The target is a bacterial DNA-binding transcriptional regulator of the ArsR family.

Target sequence: MNHITMNHATSMQADAADQVFAALGDATRRAIVKLVAQGPQSVSALATALGVTLTAISQHLRVLQTCGLLRTRKVGRVRMCELDGQGLDVLAQWVTINRRMWEQRFDALDAMLQENPEGK

Starting minibinder sequence: PSSWERILENARAIVARMLRLEDRARGGQRAVAARVKEELRESIRGYGLLEEIFPEVEEEHRRAQAQ

Computed backbone of the complex, before any changes:
Amino acid sequence: MNHITMNHATSMQADAADQVFAALGDATRRAIVKLVAQGPQSVSALATALGVTLTAISQHLRVLQTCGLLRTRKVGRVRMCELDGQGLDVLAQWVTINRRMWEQRFDALDAMLQENPEGK
Amino acid sequence: PSSWERILENARAIVARMLRLEDRARGGQRAVAARVKEELRESIRGYGLLEEIFPEVEEEHRRAQAQ
Repeated sequence: MNHITMNHATSMQADAADQVFAALGDATRRAIVKLVAQGPQSVSALATALGVTLTAISQHLRVLQTCGLLRTRKVGRVRMCELDGQGLDVLAQWVTINRRMWEQRFDALDAMLQENPEGK
Repeated sequence: PSSWERILENARAIVARMLRLEDRARGGQRAVAARVKEELRESIRGYGLLEEIFPEVEEEHRRAQAQ
């Protein structure tokens, strides 16, 4: 897998990134994050939108909170979910490192194209 | 920009650059560029959360070339 072939992220980032990617291995948890990225969502709204029980949503939310991707707070009687910068910053740093690796591969391809523009 | 916006911006920039490089490839270079493109597609698909990025940028690229 591509992120395994990366020489190395720093060891601190690798452990946090592993937790984030493990949490995102589930399609329902990915859908939750995508919905909450559009703005804060109540727990009940998430359950309704995804067609799952409140118990199932609560289990998914615990996983997402543990890795730092979401946080919840009570607003009156309603539990609201929103993105948490902790897990998002881990993911953002990992994407940035991955981008550098791809940029290096693209630089090599670019040089090949410039050296032989007619493709011979 | 927020962390989420940075994630999306980086992923989109990488795909966009790959597509521009593919456009420049000629002759035997086209097979090399196509292989690198498919490796990138599978890498982004493996992220899961960003799986829509590659096809979205591909469609935007196609539209830009039609104009």

All structures and binding outcomes described here are computed predictions, not measurements.

What does Y47K/G48P/E52D do to the starting design? The binder's loop residue Tyr47 lies against target Trp94 and hydrogen-bonds to Asn98, Gly48 grazes Arg30 and Lys34, and Glu52 forms a salt bridge with Lys34. Predicted binding is stronger, and this becomes the working design. Lys47 contacts target Phe21 and Trp94, Pro48 rests on Gly25, and Asp52 pairs with Arg30. Binder Trp4 also gains hydrophobic contacts with target Leu24, Val33 and Leu91. Proline may help by stiffening the start of the third helix.

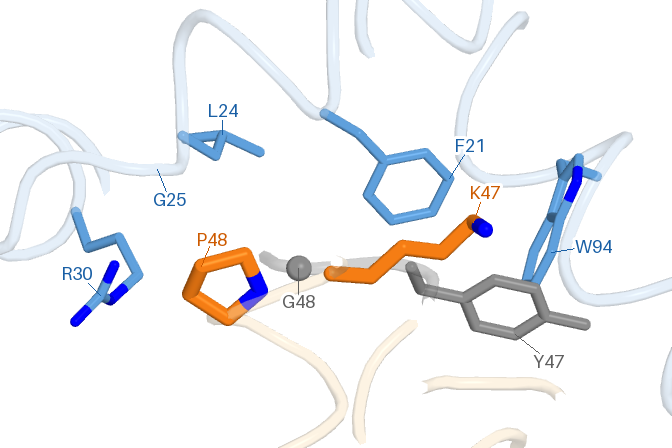
Y47K and G48P near target Phe21, Gly25 and Trp94, with the old binder overlaid on the new pose (old side chains gray, new ones orange, target residues blue). In every panel, a dashed line is a polar contact in that particular model; the discussion ignores those that don't recur across predictions.

How does R17S/L21K/E39Q fare? Binder Arg17 forms salt bridges with target Glu103, Asp107 and Asp110 and leans on Phe106. Leu21 sits against the target's Phe106, Leu109 and Asp110, and Glu39 pairs with its Arg105. Predicted binding is far weaker, so the working design stays. No reliable pose emerges from which to read contacts. Removing charge pairs while putting lysine on a hydrophobic patch plausibly undermines this region.

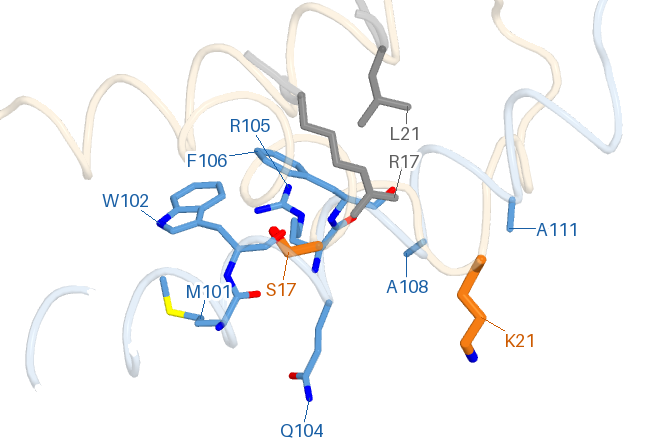
R17S and L21K, overlaid on the earlier design's pose, near target Trp102, Arg105 and Phe106.

What happens with K47Y/D52E/Q65M? Binder Lys47 touches target Phe21 and Trp94, Asp52 pairs with Arg30, and Gln65 has no lasting contact. The replacements are predicted to be tolerated, with no real gain, and are not kept. Tyr47 and Glu52 hold the same partners, and Met65 stays off the target. Since positions 47 and 52 can revert without cost, Pro48 probably explains the earlier improvement.

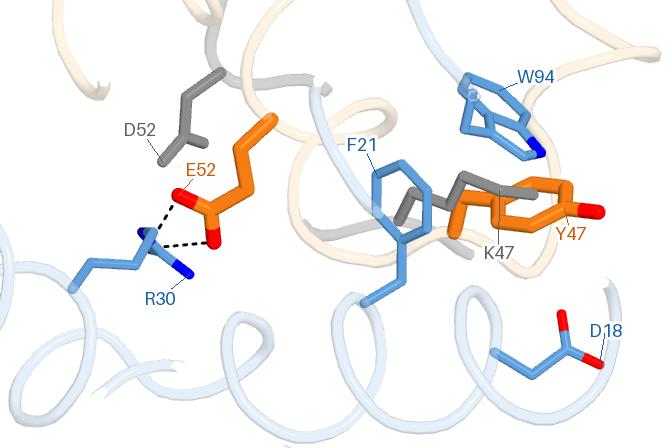
K47Y and D52E beside target Phe21, Arg30 and Trp94.

What is the effect of S3R/R26T? Binder Ser3 only brushes target Leu88, and Arg26, in a loop, lies against Glu118. This design is predicted to bind more tightly and becomes the working design. Arg3 reaches along target Leu88 and forms a salt bridge with Asp89, while Thr26 merely skims the target's tail. A long, positive side chain suits a leucine beside an acid, making Arg3 the likelier contributor.

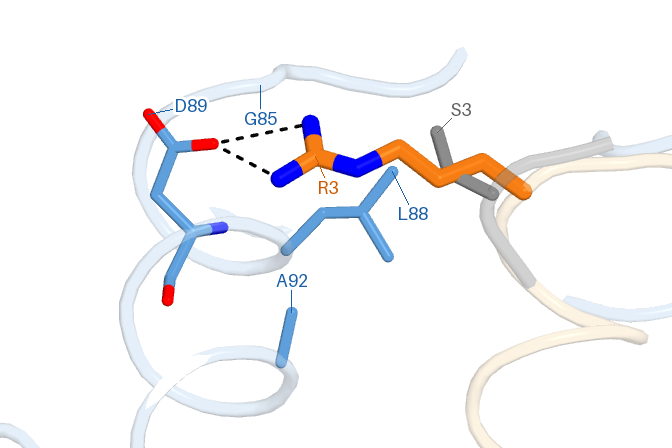
S3R near target Leu88 and Asp89.

How does R3L/L21Y/L40I compare? Binder Arg3 contacts target Leu88 and Asp89, Leu21 nestles among Phe106, Leu109, Asp110 and Leu113, and Leu40 touches Trp102. The set is predicted to weaken binding greatly and is dropped. Leu3 keeps target Leu88 but cannot pair with Asp89, Tyr21 loses Phe106 and Asp110, and Ile40 touches both Trp102 and Phe106. The lost salt bridge and a poorer fit at position 21 may both matter.

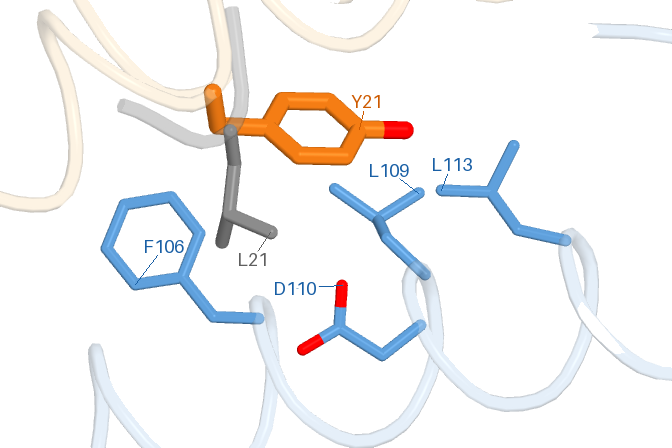
L21Y among target Phe106, Leu109, Asp110 and Leu113.

What follows from W4N/L49F/D52W? Binder Trp4 lies among target Leu24, Val33, Ala37 and Leu91, Leu49 touches Leu24, and Asp52 pairs with Arg30. Predicted binding is much weaker, and the working design stands. Asn4 retains only a glancing contact with target Ala37, Phe49 touches Leu24 and Leu91, and Trp52 finds no stable partner. Stripping the large ring from a hydrophobic patch is the likeliest cause.

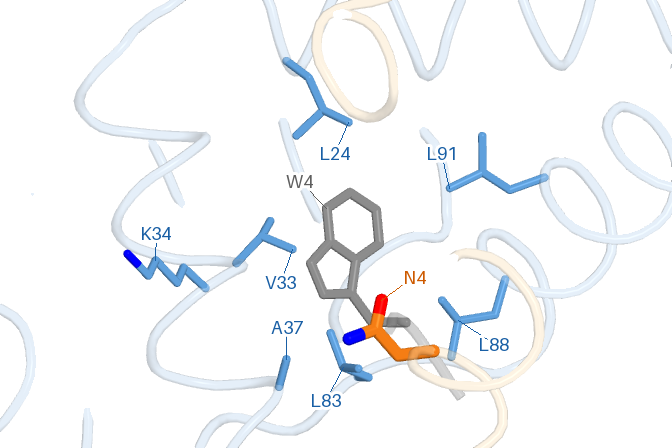
W4N near target Leu24, Val33, Ala37 and Leu91.

What about I7V/V32A/S43E? Binder Ile7 contacts target Leu88, Leu91, Ala92 and Val95, while Val32 touches Met112 and Ser43 touches Trp102. This design is predicted to bind more weakly and is set aside. Val7 no longer reaches target Leu88, whereas Ala32 and Glu43 keep their predecessors' partners. Smaller side chains may loosen the packing, and a charge beside the target's tryptophan may add a cost.

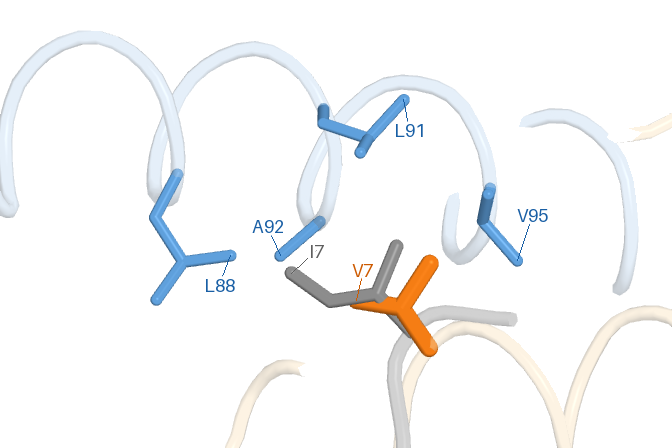
I7V beside target Leu88, Leu91, Ala92 and Val95.

What does E39Y/L50S do? Binder Glu39 pairs with target Arg105, and Leu50 rests against Phe21 and Trp94. The change is predicted to be damaging and is not kept. Tyr39 lies on target Trp102 without the salt bridge, and Ser50 has no lasting contact. The new aromatic contact apparently cannot make up for the lost charge pair and the lost leucine packing.

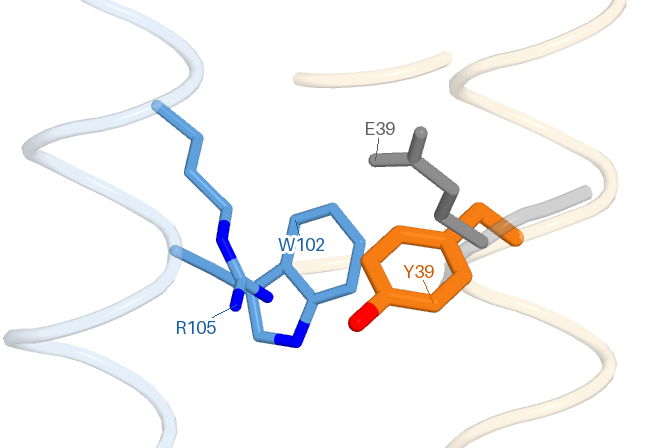
E39Y near target Trp102 and Arg105.

Where does Q29E/L40T/L50P lead? Binder Gln29 hydrogen-bonds to the backbone of target Met112 and lies against Met112 and Leu113. Leu40 touches the target's Trp102, and Leu50 its Phe21 and Trp94. Predicted binding is far weaker, leaving the working design in place. Glu29 keeps only target Leu113, Thr40 still meets Trp102, and Pro50 loses Phe21. Glutamate cannot donate a hydrogen bond to a backbone carbonyl as glutamine can, and threonine and proline offer less hydrophobic surface, so each could contribute.

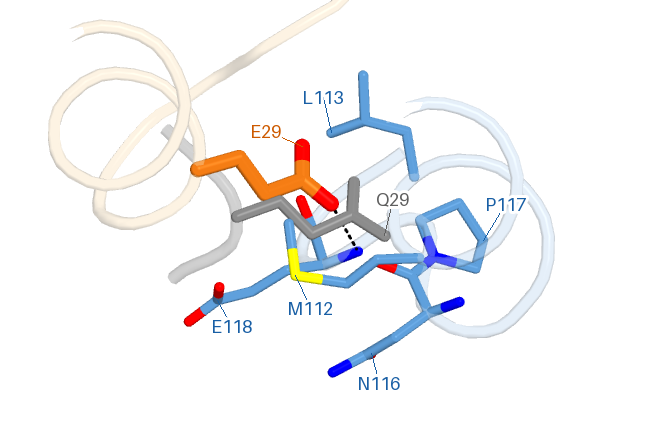
Q29E near target Met112, Leu113 and Asn116.

What if the replacements all stay hydrophobic, as in L21M/V32F/L50V? Binder Leu21 contacts target Phe106, Leu109, Asp110 and Leu113, Val32 touches Met112, and Leu50 meets Phe21 and Trp94. The set is predicted to weaken binding and is dropped. Met21 and Val50 keep the same partners, and Phe32 adds target Leu109, but binder Arg17 loses its salt bridges to Glu103 and Asp110. Altered shapes may disturb neighboring pairs, though the contacts point to no single cause.

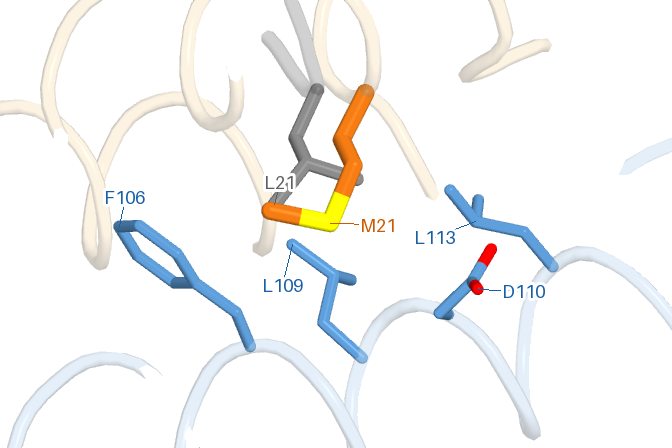
L21M among target Phe106, Leu109, Asp110 and Leu113.

How does I14V/R17K/D52Y turn out? Binder Ile14 lies against target Arg99, Trp102 and Phe106. Arg17 touches the target's Phe106 and pairs with Glu103, Asp107 and Asp110, while Asp52 pairs with its Arg30. Predicted binding is about the same, and the working design is retained. Val14 keeps the same partners, Lys17 holds target Glu103 and Phe106, and Tyr52 lies against Arg30. A positive charge at 17 seems sufficient without all of arginine's pairings, and the salt bridge at 52 looks dispensable.

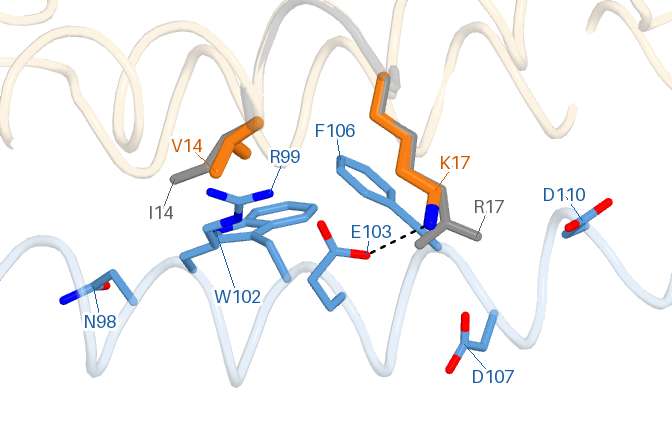
I14V and R17K near target Arg99, Trp102, Glu103 and Phe106.

What comes of R3H/N10R/L40I? Binder Arg3 contacts target Leu88 and Asp89, Asn10 hydrogen-bonds to Arg99, and Leu40 touches Trp102. This design is predicted to bind far more weakly and is discarded. His3 keeps target Leu88 without the salt bridge, Arg10 brings positive charge close to Arg99, and Ile40 adds Phe106. Repulsion and the lost pairing are plausible causes, but Ile40 has now appeared in two large declines and may share the blame.

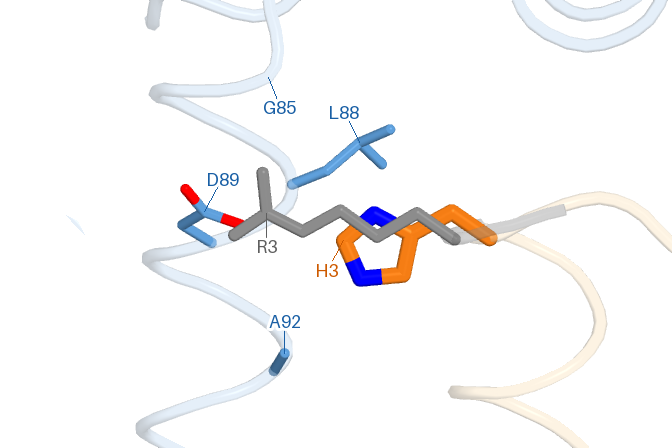
R3H near target Leu88 and Asp89.

What is the result of A13W/D23K/Q29L? Binder Ala13 grazes target Arg99, Asp23 has no steady partner, and Gln29 contacts Met112 and Leu113, hydrogen-bonding to the Met112 backbone. Predicted binding is weaker, so nothing carries forward. Trp13 lies on target Arg99 and Glu103, Lys23 stays unengaged, and Leu29 extends to Asn116 and Gly119 without the hydrogen bond. Binder Arg17 also loses target Glu103, perhaps crowded by the tryptophan. The added contact surface apparently does not repay these polar losses.

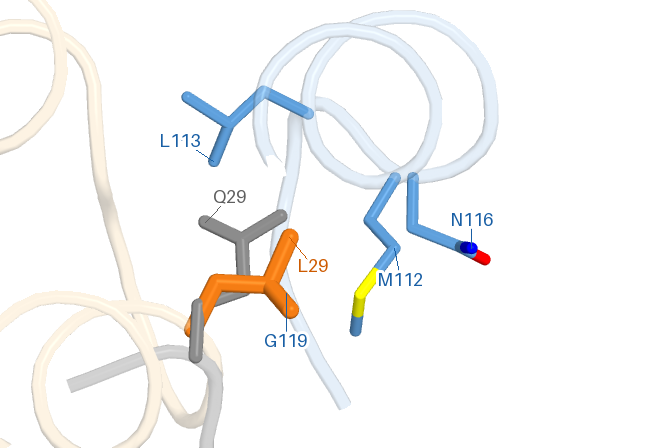
Q29L near target Met112, Leu113, Asn116 and Gly119.

What happens with R3K/R24Y/L49A? Binder Arg3 contacts target Leu88 and Asp89, Arg24 pairs with Asp110 and touches Leu113, and Leu49 meets Leu24. The replacements are predicted to be tolerated but bring no gain, and the working design stays. Lys3 preserves the salt bridge to target Asp89, consistent with charge being what counts there. Tyr24 loses steady contact and Ala49 only skims target Leu24 and Arg30, suggesting that neither old side chain is essential.

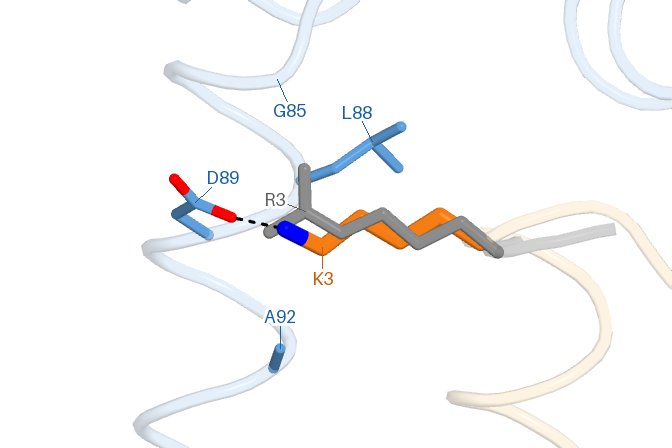
R3K beside target Leu88 and Asp89.

How does A13E/R17F/L21Y fare? Binder Ala13 brushes target Arg99, Arg17 pairs with Glu103, Asp107 and Asp110 beside Phe106, and Leu21 contacts Phe106, Leu109, Asp110 and Leu113. The combination is predicted to be damaging and is not adopted. Glu13 lies against target Arg99, Phe17 touches Glu103 and Phe106, and Tyr21 keeps leucine's partners. Leaving the target's acidic cluster without a positive residue at 17 probably hurts, and tyrosine's bulk may too.

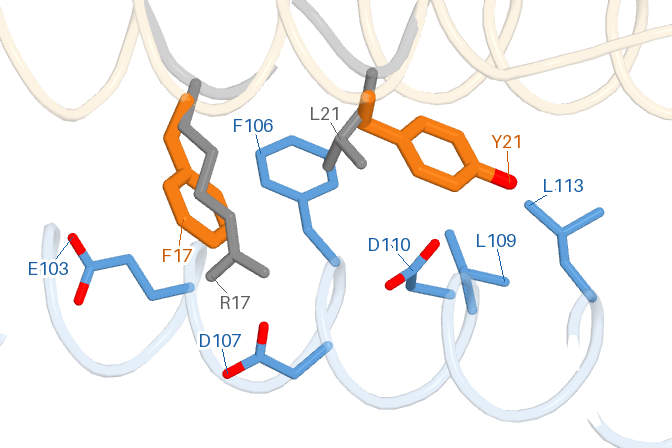
R17F and L21Y near target Glu103, Phe106, Asp107, Asp110 and Leu113.

What does E39N/P48S/L50R bring? Binder Glu39 pairs with target Arg105, Pro48 rests on Phe21 and Gly25, and Leu50 on Phe21 and Trp94. This design is predicted to bind more weakly and is set aside. Asn39 only grazes target Trp102, Ser48 hardly reaches Phe21, and Arg50 has no stable contact. Each replacement gives up an interaction, so the cost may be shared.

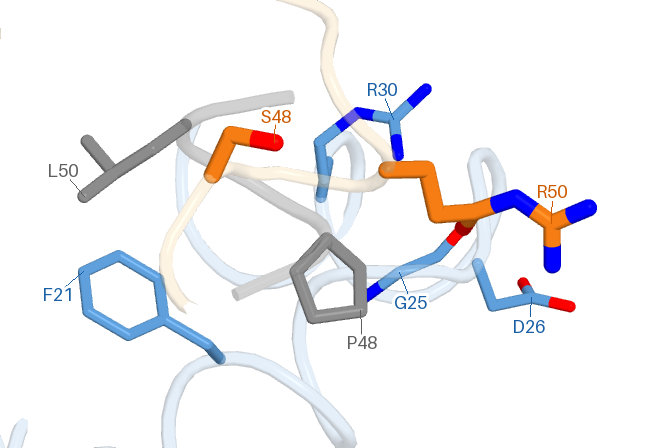
P48S and L50R near target Phe21, Gly25 and Arg30, with the old binder overlaid on the new pose.

What is the effect of V32E/L49F/P55A? Binder Val32 touches target Met112, Leu49 touches Leu24, and Pro55 has no lasting contact. The set is predicted to strengthen binding, and this becomes the working design. Glu32 keeps target Met112 and adds a salt bridge to Arg105, Phe49 spreads across Phe21, Leu24, Arg30 and Leu91, and Ala55 remains off the target. The added charge pair and fuller packing could both help. The earlier decline with Phe49 thus probably arose from its companions, especially W4N.

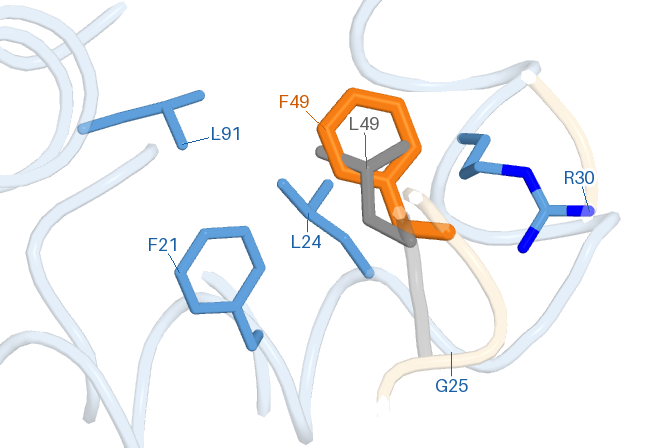
L49F among target Phe21, Leu24, Arg30 and Leu91.

This design is the best overall, with a confidently modelled interface and far stronger predicted binding than the start. It carries S3R/R26T/V32E/Y47K/G48P/L49F/E52D/P55A.

Final sequence: PSRWERILENARAIVARMLRLEDRATGGQRAEAARVKEELRESIRGKPFLEDIFAEVEEEHRRAQAQ

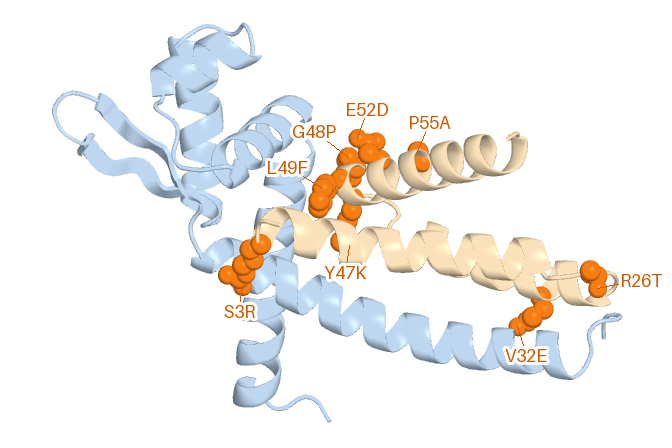
The final complex, with the target pale blue, the binder pale orange and side chains that differ from the start as orange spheres.

What, then, does this target want from a binder? Because the replacements come in groups, single-position preferences are inferences. The predictions favor large hydrophobic side chains on the target surface formed by Phe21, Leu24, Val33, Leu91 and Trp94, supplied by binder Trp4, Ile7, Phe49 and Leu50, with Pro48 against target Gly25. Along the target's Trp102, Phe106 and Leu109, they favor binder isoleucine or valine at 14 and leucine at 21 and 40.

Around this packing, they favor matched polar partners: arginine or lysine at binder position 3 for target Asp89 and at 17 for the acids around Glu103, glutamate at 32 and 39 for Arg105, Asn10 for Arg99, and Gln29 for the backbone near Leu113. Binder positions 24, 47 and 52 appear more forgiving. The predictions disfavor small or polar residues at binder positions 4 and 50, other shapes in place of Leu21, positive charge facing target Arg99, and trading the charges at 3, 17 or 39 for extra hydrophobic contact.